Biochemist: Which surface of the target, a phage XkdN-like protein, does this 76-residue minibinder cover?

The target: MDTDKKKLLADFSHRALQRLRDKKIPKRQTLHIPSMDMDLTIRSLDYGEIMECMTLEDNGDIKRSDKYSIYLAAVEPSLRDTAKEVMAMEAELPPEDRELKEPLDIVNMFDLSEITQISTAIMELSGAMNGKVTVVEDLKK

The starting binder: NDKEEAEELYRSYWWRIRFLAFLRKNGDYDPFRKVARSPNIKRIYEELKKLAEKSDDPKWKKLYEILKEFIKEAKR

Modelled complex:
């Protein structure tokens, strides 16, 4: 039995399994948001979520894609849960008096520059532009 | 301040262009075309055109020209 080949396979197989497990767990990062004097914990987005952000109808708002990424990625506090609670608070108001016309509007609590910065941090955490496959030259021959 | 806002905006537009380049390189043009034709990319394209005309910084013109070619390619 070729012990060297068996060891190399086992080593790579362990690395592969660990990588598969790691990719199921979203990365997290905590940001300080000056306008609110609060911390916001964000998670990484997967490919499908990034595609949703990139293809979202913008309804006349160039920052809507950024806002949606924040809405999806915010885990502490959960902006999805916060939006649900605020909409419930406003449920008795006439529609024209409500601050939230849709759940995504909760993100407007942040300043515009903060929205851009938070969304960029989310995409960097998500590895949207990471990873570069290269050819191993000279060493392959 | 104006410099910080410009840097934030550049990073925001840059990652989108890099993501388009990634989609294009993968050879699956359906996602590439869907993103390149999106309303958000169209608005960013118009903003980059303005920035390229107003700014002496060549980075805006470089982004504008790259995105212009992606949008043109997506229409084929």
């Amino acid at each position: 039995m070729d012990t060297d080949k068996k060891k190399l396979l086992a080593d790579f197989s362990h690395r592969a399994l660990q990588r598969l497990r790691d990719k199921k767990i979203p990365k997290r990062q905590t940001l300080h948001i000056p306008s609110m004097d609060m911390d916001l914990t964000i998670r990484s987005l997967d490919y499908g979520e990034i595609m949703e952000c990139m293809t979202l109808e913008d309804n006349g708002d160039i920052k809507r894609s950024d806002k949606y990424s924040i809405y999806l990625a915010a885990v502490e506090p959960s902006l999805r849960d916060t939006a649900k609670e605020v909409m419930a608070m406003e449920a008795e108001l006439p529609p024209e008096d409500r601050e939230l016309k849709e759940p995504l509007d909760i993100v407007n609590m942040f300043d515009l520059s903060e929205i851009t910065q938070i969304s960029t941090a989310i995409m960097e955490l998500s590895g949207a532009m990471n990873g570069k496959v290269t050819v191993v030259e000279d060493l392959k021959k | 301040n104006d410099k910080e806002e410009a840097e934030e905006l550049y990073r925001s537009y840059w990652w989108r262009i890099r993501f388009l380049a990634f989609l294009r390189k993968n050879g699956d043009y359906d996602p590439f075309r869907k993103v390149a034709r999106s309303p958000n990319i169209k608005r960013i394209y118009e903003e980059l055109k303005k920035l390229a005309e107003k700014s002496d910084d060549p980075k805006w013109k470089k982004l504008y020209e790259i995105l212009k070619e992606f949008i043109k390619e997506a229409k084929r």

Structural biologist: A mostly helical surface, running from the target's Tyr47 through Met54 and a loop to Asp66, together with a helix around Thr120. None of these binders has been made or tested, so every structure and binding effect is a prediction.

Biochemist: Val35, in the binder's second helix, rests on the target's Met51 and Met54. Does V35S improve binding?

Structural biologist: No, it is a predicted regression. The serine only grazes those methionines and Thr55, and the binder's Asn40 loses its hydrogen bond to the backbone of target Ile62. A hydroxyl probably suits this greasy spot poorly.

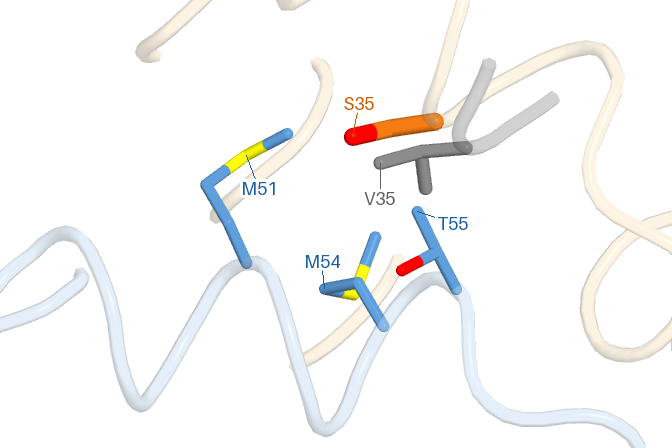
V35S beside the target's Met51, Met54 and Thr55, with the old side chain gray, the new one orange and target residues blue. Each close-up shows one of several predicted models, with close polar atoms joined by dashes; a bond that most other predictions lack is treated as absent in the text.

Biochemist: Arg16, in the binder's first helix, lies against the target's Met54, hydrogen-bonds to Ser65 and forms a salt bridge with Asp66. Is R16F a poorer binder than the starting design?

Structural biologist: Yes, far poorer in the prediction, with no reliable placement on the target. Phenylalanine offers neither charge nor hydrogen bonds, which this polar patch likely needs.

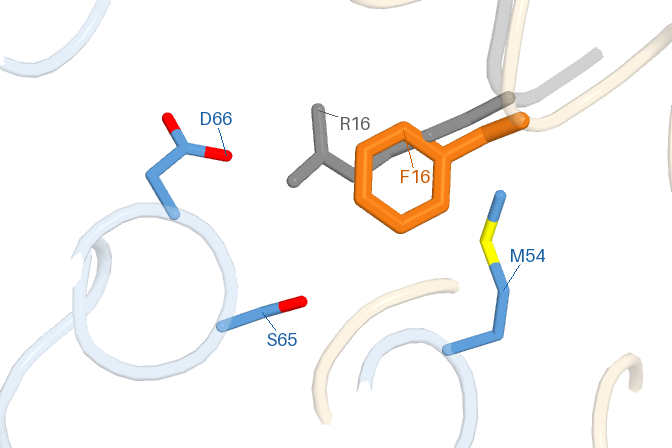
R16F with the target's Met54, Ser65 and Asp66.

Biochemist: One helical turn earlier, the binder's Ser12 just brushes the target's Asp66, Thr116 and Thr120. Is S12N good or bad for binding?

Structural biologist: Good, as modelled, making this the best design so far. Asparagine hydrogen-bonds to the target's Asp66 and Thr120 and sits against Thr116. Its longer amide side chain apparently bridges a gap that serine cannot.

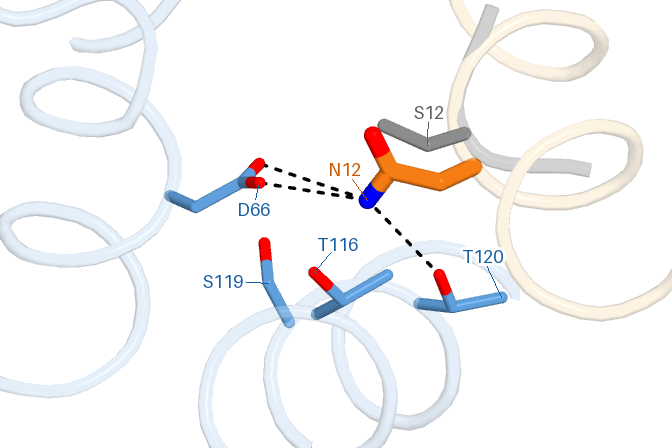
S12N among the target's Asp66, Thr116, Ser119 and Thr120.

Biochemist: We keep Asn12. The binder's Ser38 and Asn40 hydrogen-bond to the target backbone at Met54 and Ile62, respectively. Its Arg43 lies along target Asp58, Gly60 and Ile62, forming a salt bridge with Asp58. Could S38M, N40L and R43L together weaken the interaction?

Structural biologist: Yes, they are expected to weaken it. Met38 touches the target's Thr55 and both leucines touch Ile62, but the hydrogen bonds and salt bridge vanish. Nonpolar contact seems a poor substitute, though the blame cannot be divided among the mutations.

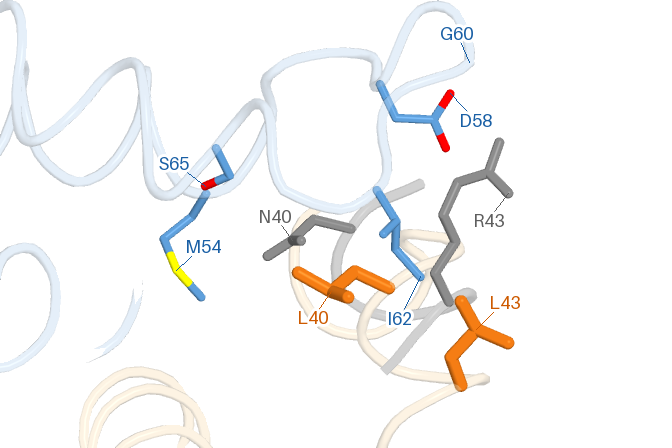
R43L and N40L near the target's Asp58, Gly60, Ile62 and Ser65.

Biochemist: In the best design so far, Arg18 on the first helix only skims the target's Asn130. Does R18D improve complementarity?

Structural biologist: No, predicted binding worsens. The aspartate makes no lasting target contact, and the binder's Asn40 loses its backbone hydrogen bond. The local contacts do not explain this, although reversing a charge could be unfavorable against such an acidic surface.

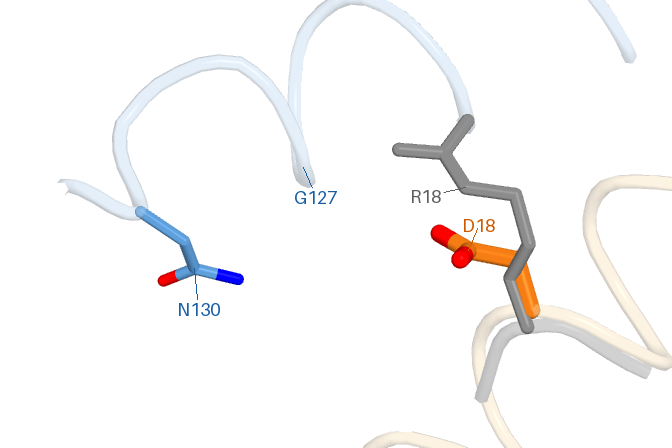
R18D with the target's Gly127 and Asn130.

Biochemist: The binder's Arg16 meets the target's Met54 and Asp66, its Phe22 meets Met129, and its Pro39 meets Asp58. Is the combination R16L, F22Y and P39E an improvement?

Structural biologist: No, it is a large predicted regression, and the model finds no convincing complex. Losing the salt bridge at position 16 is a plausible cause, given R16F, but the other mutations may contribute.

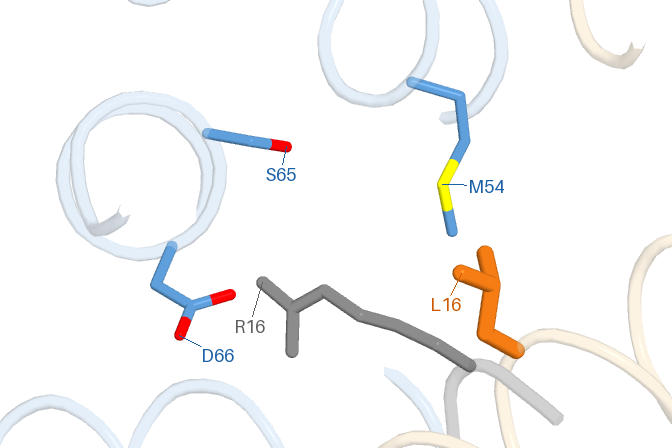
R16L beside the target's Met54, Ser65 and Asp66.

Biochemist: The binder's Val35 touches the target's Met51 and Met54, Pro39 at the start of its third helix touches Asp58, and its terminal Arg76 has no stable partner on the target. Is a design with V35A, P39S and R76Q a poorer binder?

Structural biologist: No, it is predicted to bind better and becomes the best design so far. Ala35 stays against the target's Met54, Ser39 hydrogen-bonds to Glu57 and the Asp58 backbone, and Gln76 remains out of contact. The binder's Leu20 also reaches target Met54, and its Phe22 reaches Tyr47. Serine may suit the polar loop while alanine keeps position 35 nonpolar, but no mutation can be credited alone.

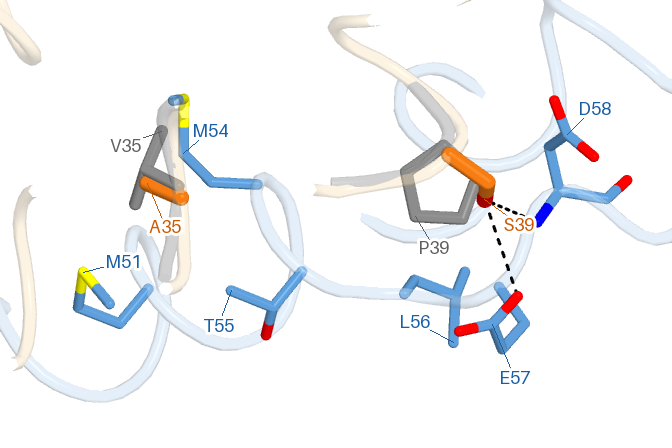
V35A and P39S along the target's Met51, Met54, Glu57 and Asp58.

Biochemist: Those three carry forward. The binder's Asn40 still hydrogen-bonds to the backbone of target Ile62. Is N40L by itself good or bad?

Structural biologist: Very bad for predicted binding. Leucine touches the target's Met54 and Ser65 but cannot make that hydrogen bond. The amide probably helps fasten the third helix to the target's loop, which also fits the earlier design containing N40L.

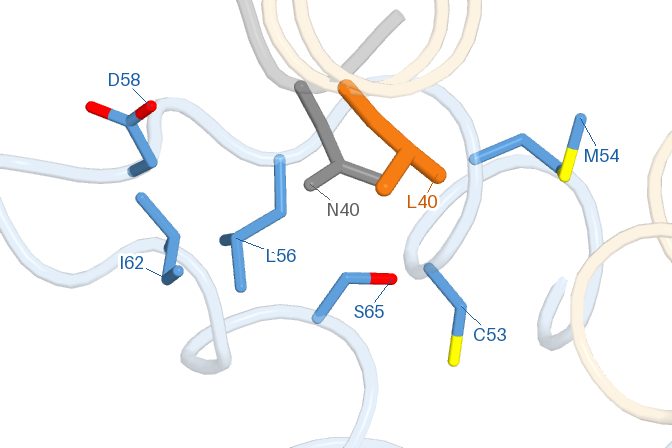
N40L with the target's Met54, Ile62 and Ser65.

Biochemist: Phe19, on the binder's first helix, nestles among the target's Tyr47, Ile50, Met51 and Met54. Could F19S weaken the interaction?

Structural biologist: Yes, it is expected to weaken it greatly, and no dependable binding arrangement emerges. A small polar side chain presumably leaves that hydrophobic patch unfilled.

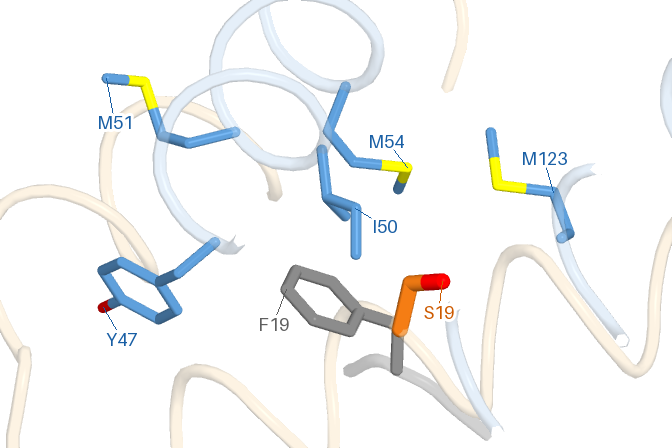
F19S facing the target's Tyr47, Ile50, Met51 and Met54.

Biochemist: Nearby, the binder's Trp15 lies across the target's Met54 and Met123. Does W15V improve the fit?

Structural biologist: No, modelled binding worsens. Valine retains only target Met123, and the binder's Asn40 loses its backbone hydrogen bond. The broad indole ring seems necessary to span both methionines.

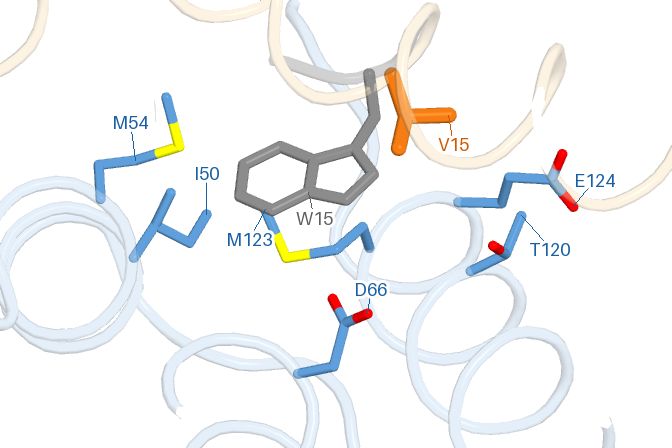
W15V near the target's Ile50, Met54, Met123 and Glu124.

Biochemist: Back to the binder's Phe19, with the target's Tyr47, Ile50, Met51 and Met54 around it. Does F19L represent an improvement?

Structural biologist: No, a predicted regression, though milder than with serine. Leucine keeps only target Met54. The binder's Arg18 gains contacts around target Met129, but its Phe22 leaves Tyr47 and its Pro31 leaves Met51. Being hydrophobic appears insufficient without the size and shape of the ring.

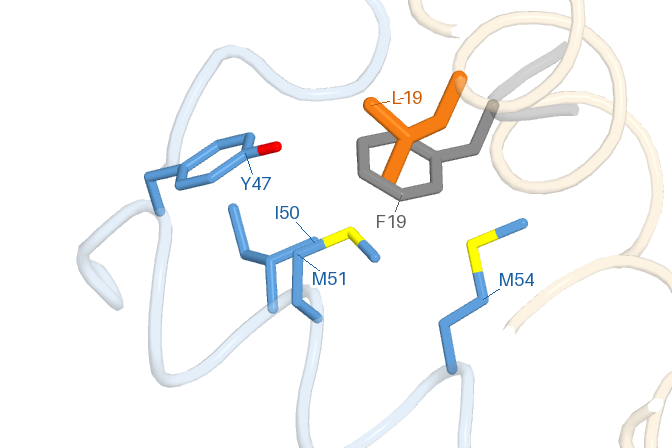
F19L with the target's Tyr47, Ile50, Met51 and Met54.

Biochemist: On the binder's first helix, Leu9 has no persistent target contact, Tyr13 grazes the target's Ile62, and Leu23 covers Tyr47 and Met51. Do L9F, Y13W and L23Q make a poorer binder?

Structural biologist: Yes, a much poorer one, as computed. Phe9 finds no partner, Trp13 leans on the target's Ile62, and Gln23 hydrogen-bonds to Tyr47. Meanwhile, the binder's Asn12 loses its bond to target Asp66, and its Ser39 loses the one to Asp58. Giving up leucine's nonpolar cover may be costly, but these mutations are not separated.

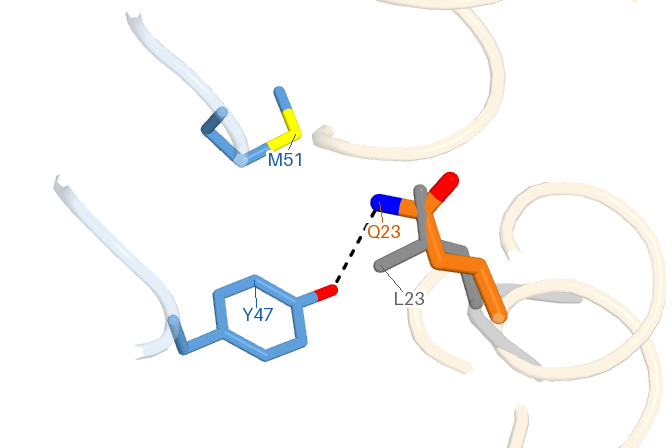
L23Q beside the target's Tyr47 and Met51, with the old binder laid onto the new pose.

Biochemist: Glu8, early in the binder's first helix, touches and hydrogen-bonds to the target's Gln117. Good or bad for binding: E8I?

Structural biologist: Good, according to the prediction, and it is now the best design so far. Isoleucine gives up the hydrogen bond but sits against both Thr116 and Gln117 of the target. An exposed hydrogen bond competes with water, so covering the nonpolar parts of these residues may be worth more. Shedding a negative charge could also help.

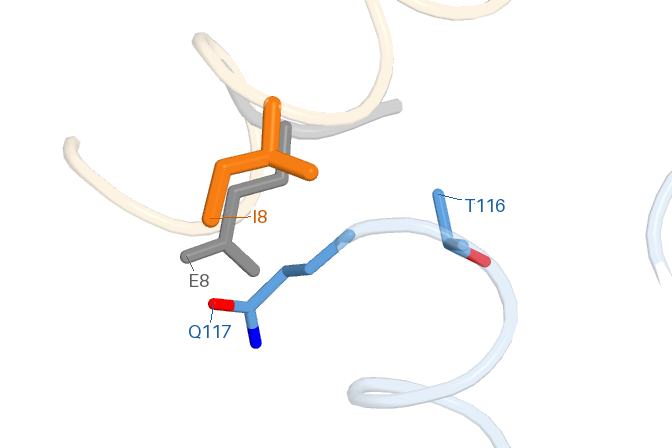
E8I against the target's Thr116 and Gln117.

Biochemist: Ile8 stays, then. The binder's Arg16 engages the target's Met54, Ser65 and Asp66. Could R16K weaken the interaction?

Structural biologist: Yes, it is predicted to. Lysine preserves the Met54 contact and Asp66 salt bridge but misses Ser65. The binder's Trp15 and Ala35 also come off target Met54, and its Asn40 bond goes. Charge alone seems insufficient, probably because arginine's guanidinium group can serve both polar partners at once.

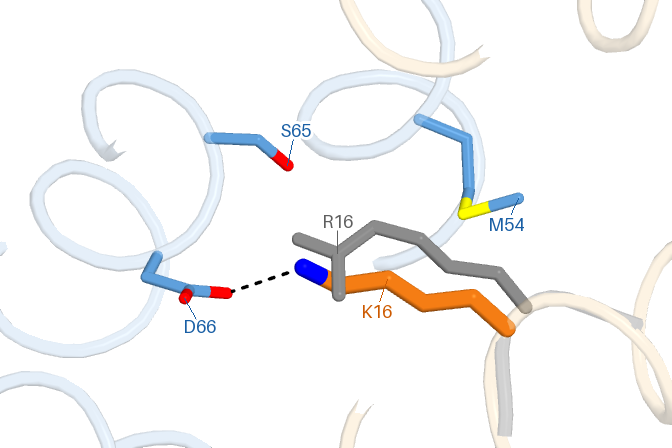
R16K with the target's Met54, Ser65 and Asp66.

Biochemist: The binder's Arg11 forms a salt bridge with the target's Glu124, its Pro31 rests on Met51, and its Glu47 just reaches Ile62. Do R11K, P31I and E47R improve complementarity?

Structural biologist: No, predicted binding worsens sharply. Lys11 keeps the bridge and adds the target's Thr120 and Met129, Ile31 holds Met51, and Arg47 lies on Ile62. However, the binder's Lys34, Ala35 and Asn40 lose their hold on target Thr55, Met54 and Ile62, respectively. The binder may shift on the surface, but the contacts do not reveal which mutation is responsible.

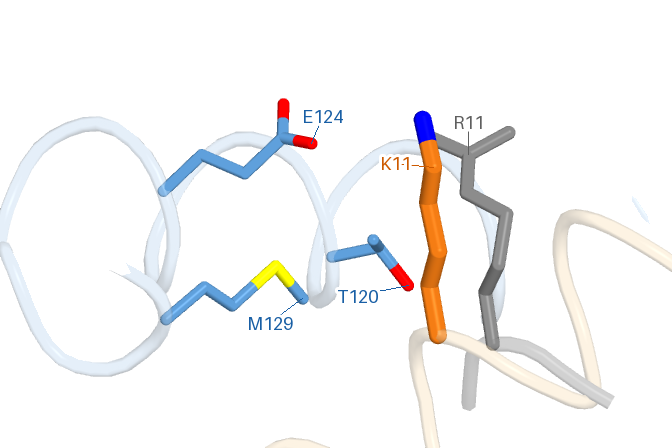
R11K near the target's Thr120, Glu124 and Met129.

Biochemist: With Ile8 in place, the binder's Trp15 still spans the target's Met54 and Met123. Is W15V an improvement in this setting?

Structural biologist: No, again a predicted regression. Valine reaches only target Met123, the binder's Asn40 bond disappears, and its Ile8 slips off target Thr116. The repeat supports a need for bulk at position 15.

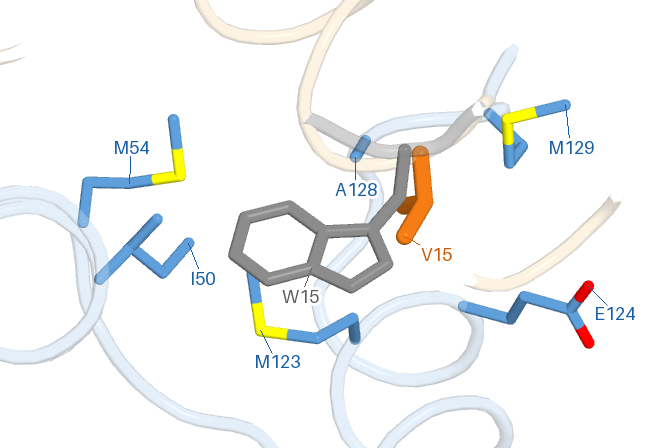
W15V with the target's Ile50, Met54, Met123 and Met129.

Biochemist: The binder's Lys3 has no steady target partner, its Arg11 pairs with the target's Glu124, and its Trp15 covers Met54 and Met123. Is the design with K3P, R11K and W15V a poorer binder?

Structural biologist: Yes, far poorer by prediction, with no trustworthy docking position. W15V is already unfavorable alone, and proline could disturb the start of the first helix, but each mutation's share is unknown.

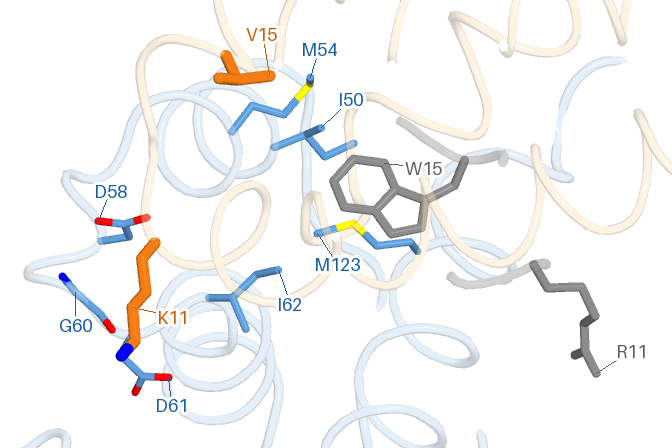
R11K and W15V with the target's Ile50, Met54, Ile62 and Met123, the variant laid onto the earlier design's pose.

Biochemist: Asp28, in a binder loop, makes no sustained contact with the target. Is D28E good or bad?

Structural biologist: Neither, as predicted binding stays about the same, and the mutation is not kept. Glutamate barely reaches the target's Tyr47, while the binder's Phe22 loses Tyr47 and its Leu23 loses Met51. This edge of the interface seems to tolerate small adjustments.

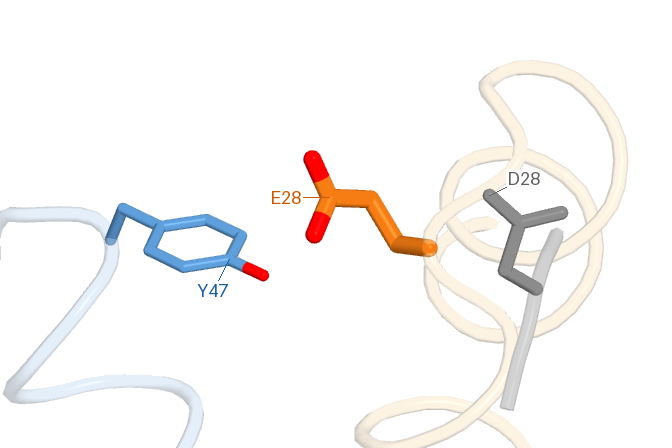
D28E near the target's Tyr47, with the old binder laid onto the new pose.

Biochemist: Which design is best overall?

Structural biologist: The one carrying E8I, S12N, V35A, P39S and R76Q. It has a confidently modelled interface and is predicted to bind far better than the starting design.

Its sequence: NDKEEAEILYRNYWWRIRFLAFLRKNGDYDPFRKAARSSNIKRIYEELKKLAEKSDDPKWKKLYEILKEFIKEAKQ

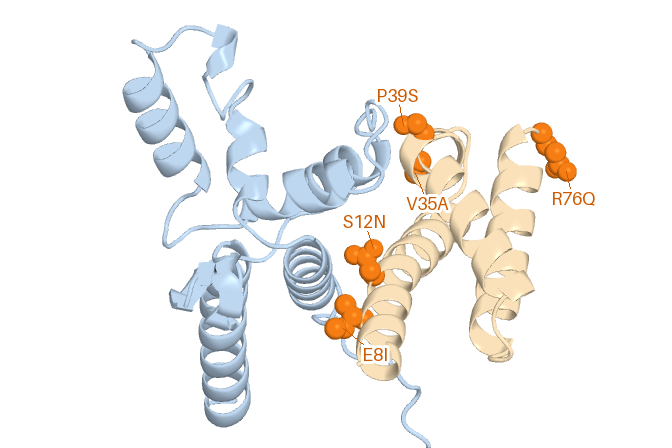
The whole final complex, with the target pale blue, the binder pale orange and side chains that differ from the start as orange spheres.

Biochemist: So what does this target want from a binder?

Structural biologist: The predictions favor a hydrophobic center over the target's Tyr47, Met51, Met54 and Met123. The binder covers it with large aromatic rings, Trp15 and Phe19, supported by Leu23 and a small nonpolar residue at 35. At the rim, binder Ile8 suits target Thr116 and Gln117.

Around that center, they favor well-matched polar groups on the binder: Arg16 for the target's Ser65 and Asp66, Asn12 for Asp66 and Thr120, and Asn40 for the Ile62 backbone. Binder Ser39 and Arg43 also engage target Asp58, and Arg11 pairs with Glu124, though their individual value is less certain.

The predictions argue against shrinking the binder's central aromatics, placing serine at 35 or aspartate at 18, trading Asn40 for leucine, and replacing Arg16, even with lysine.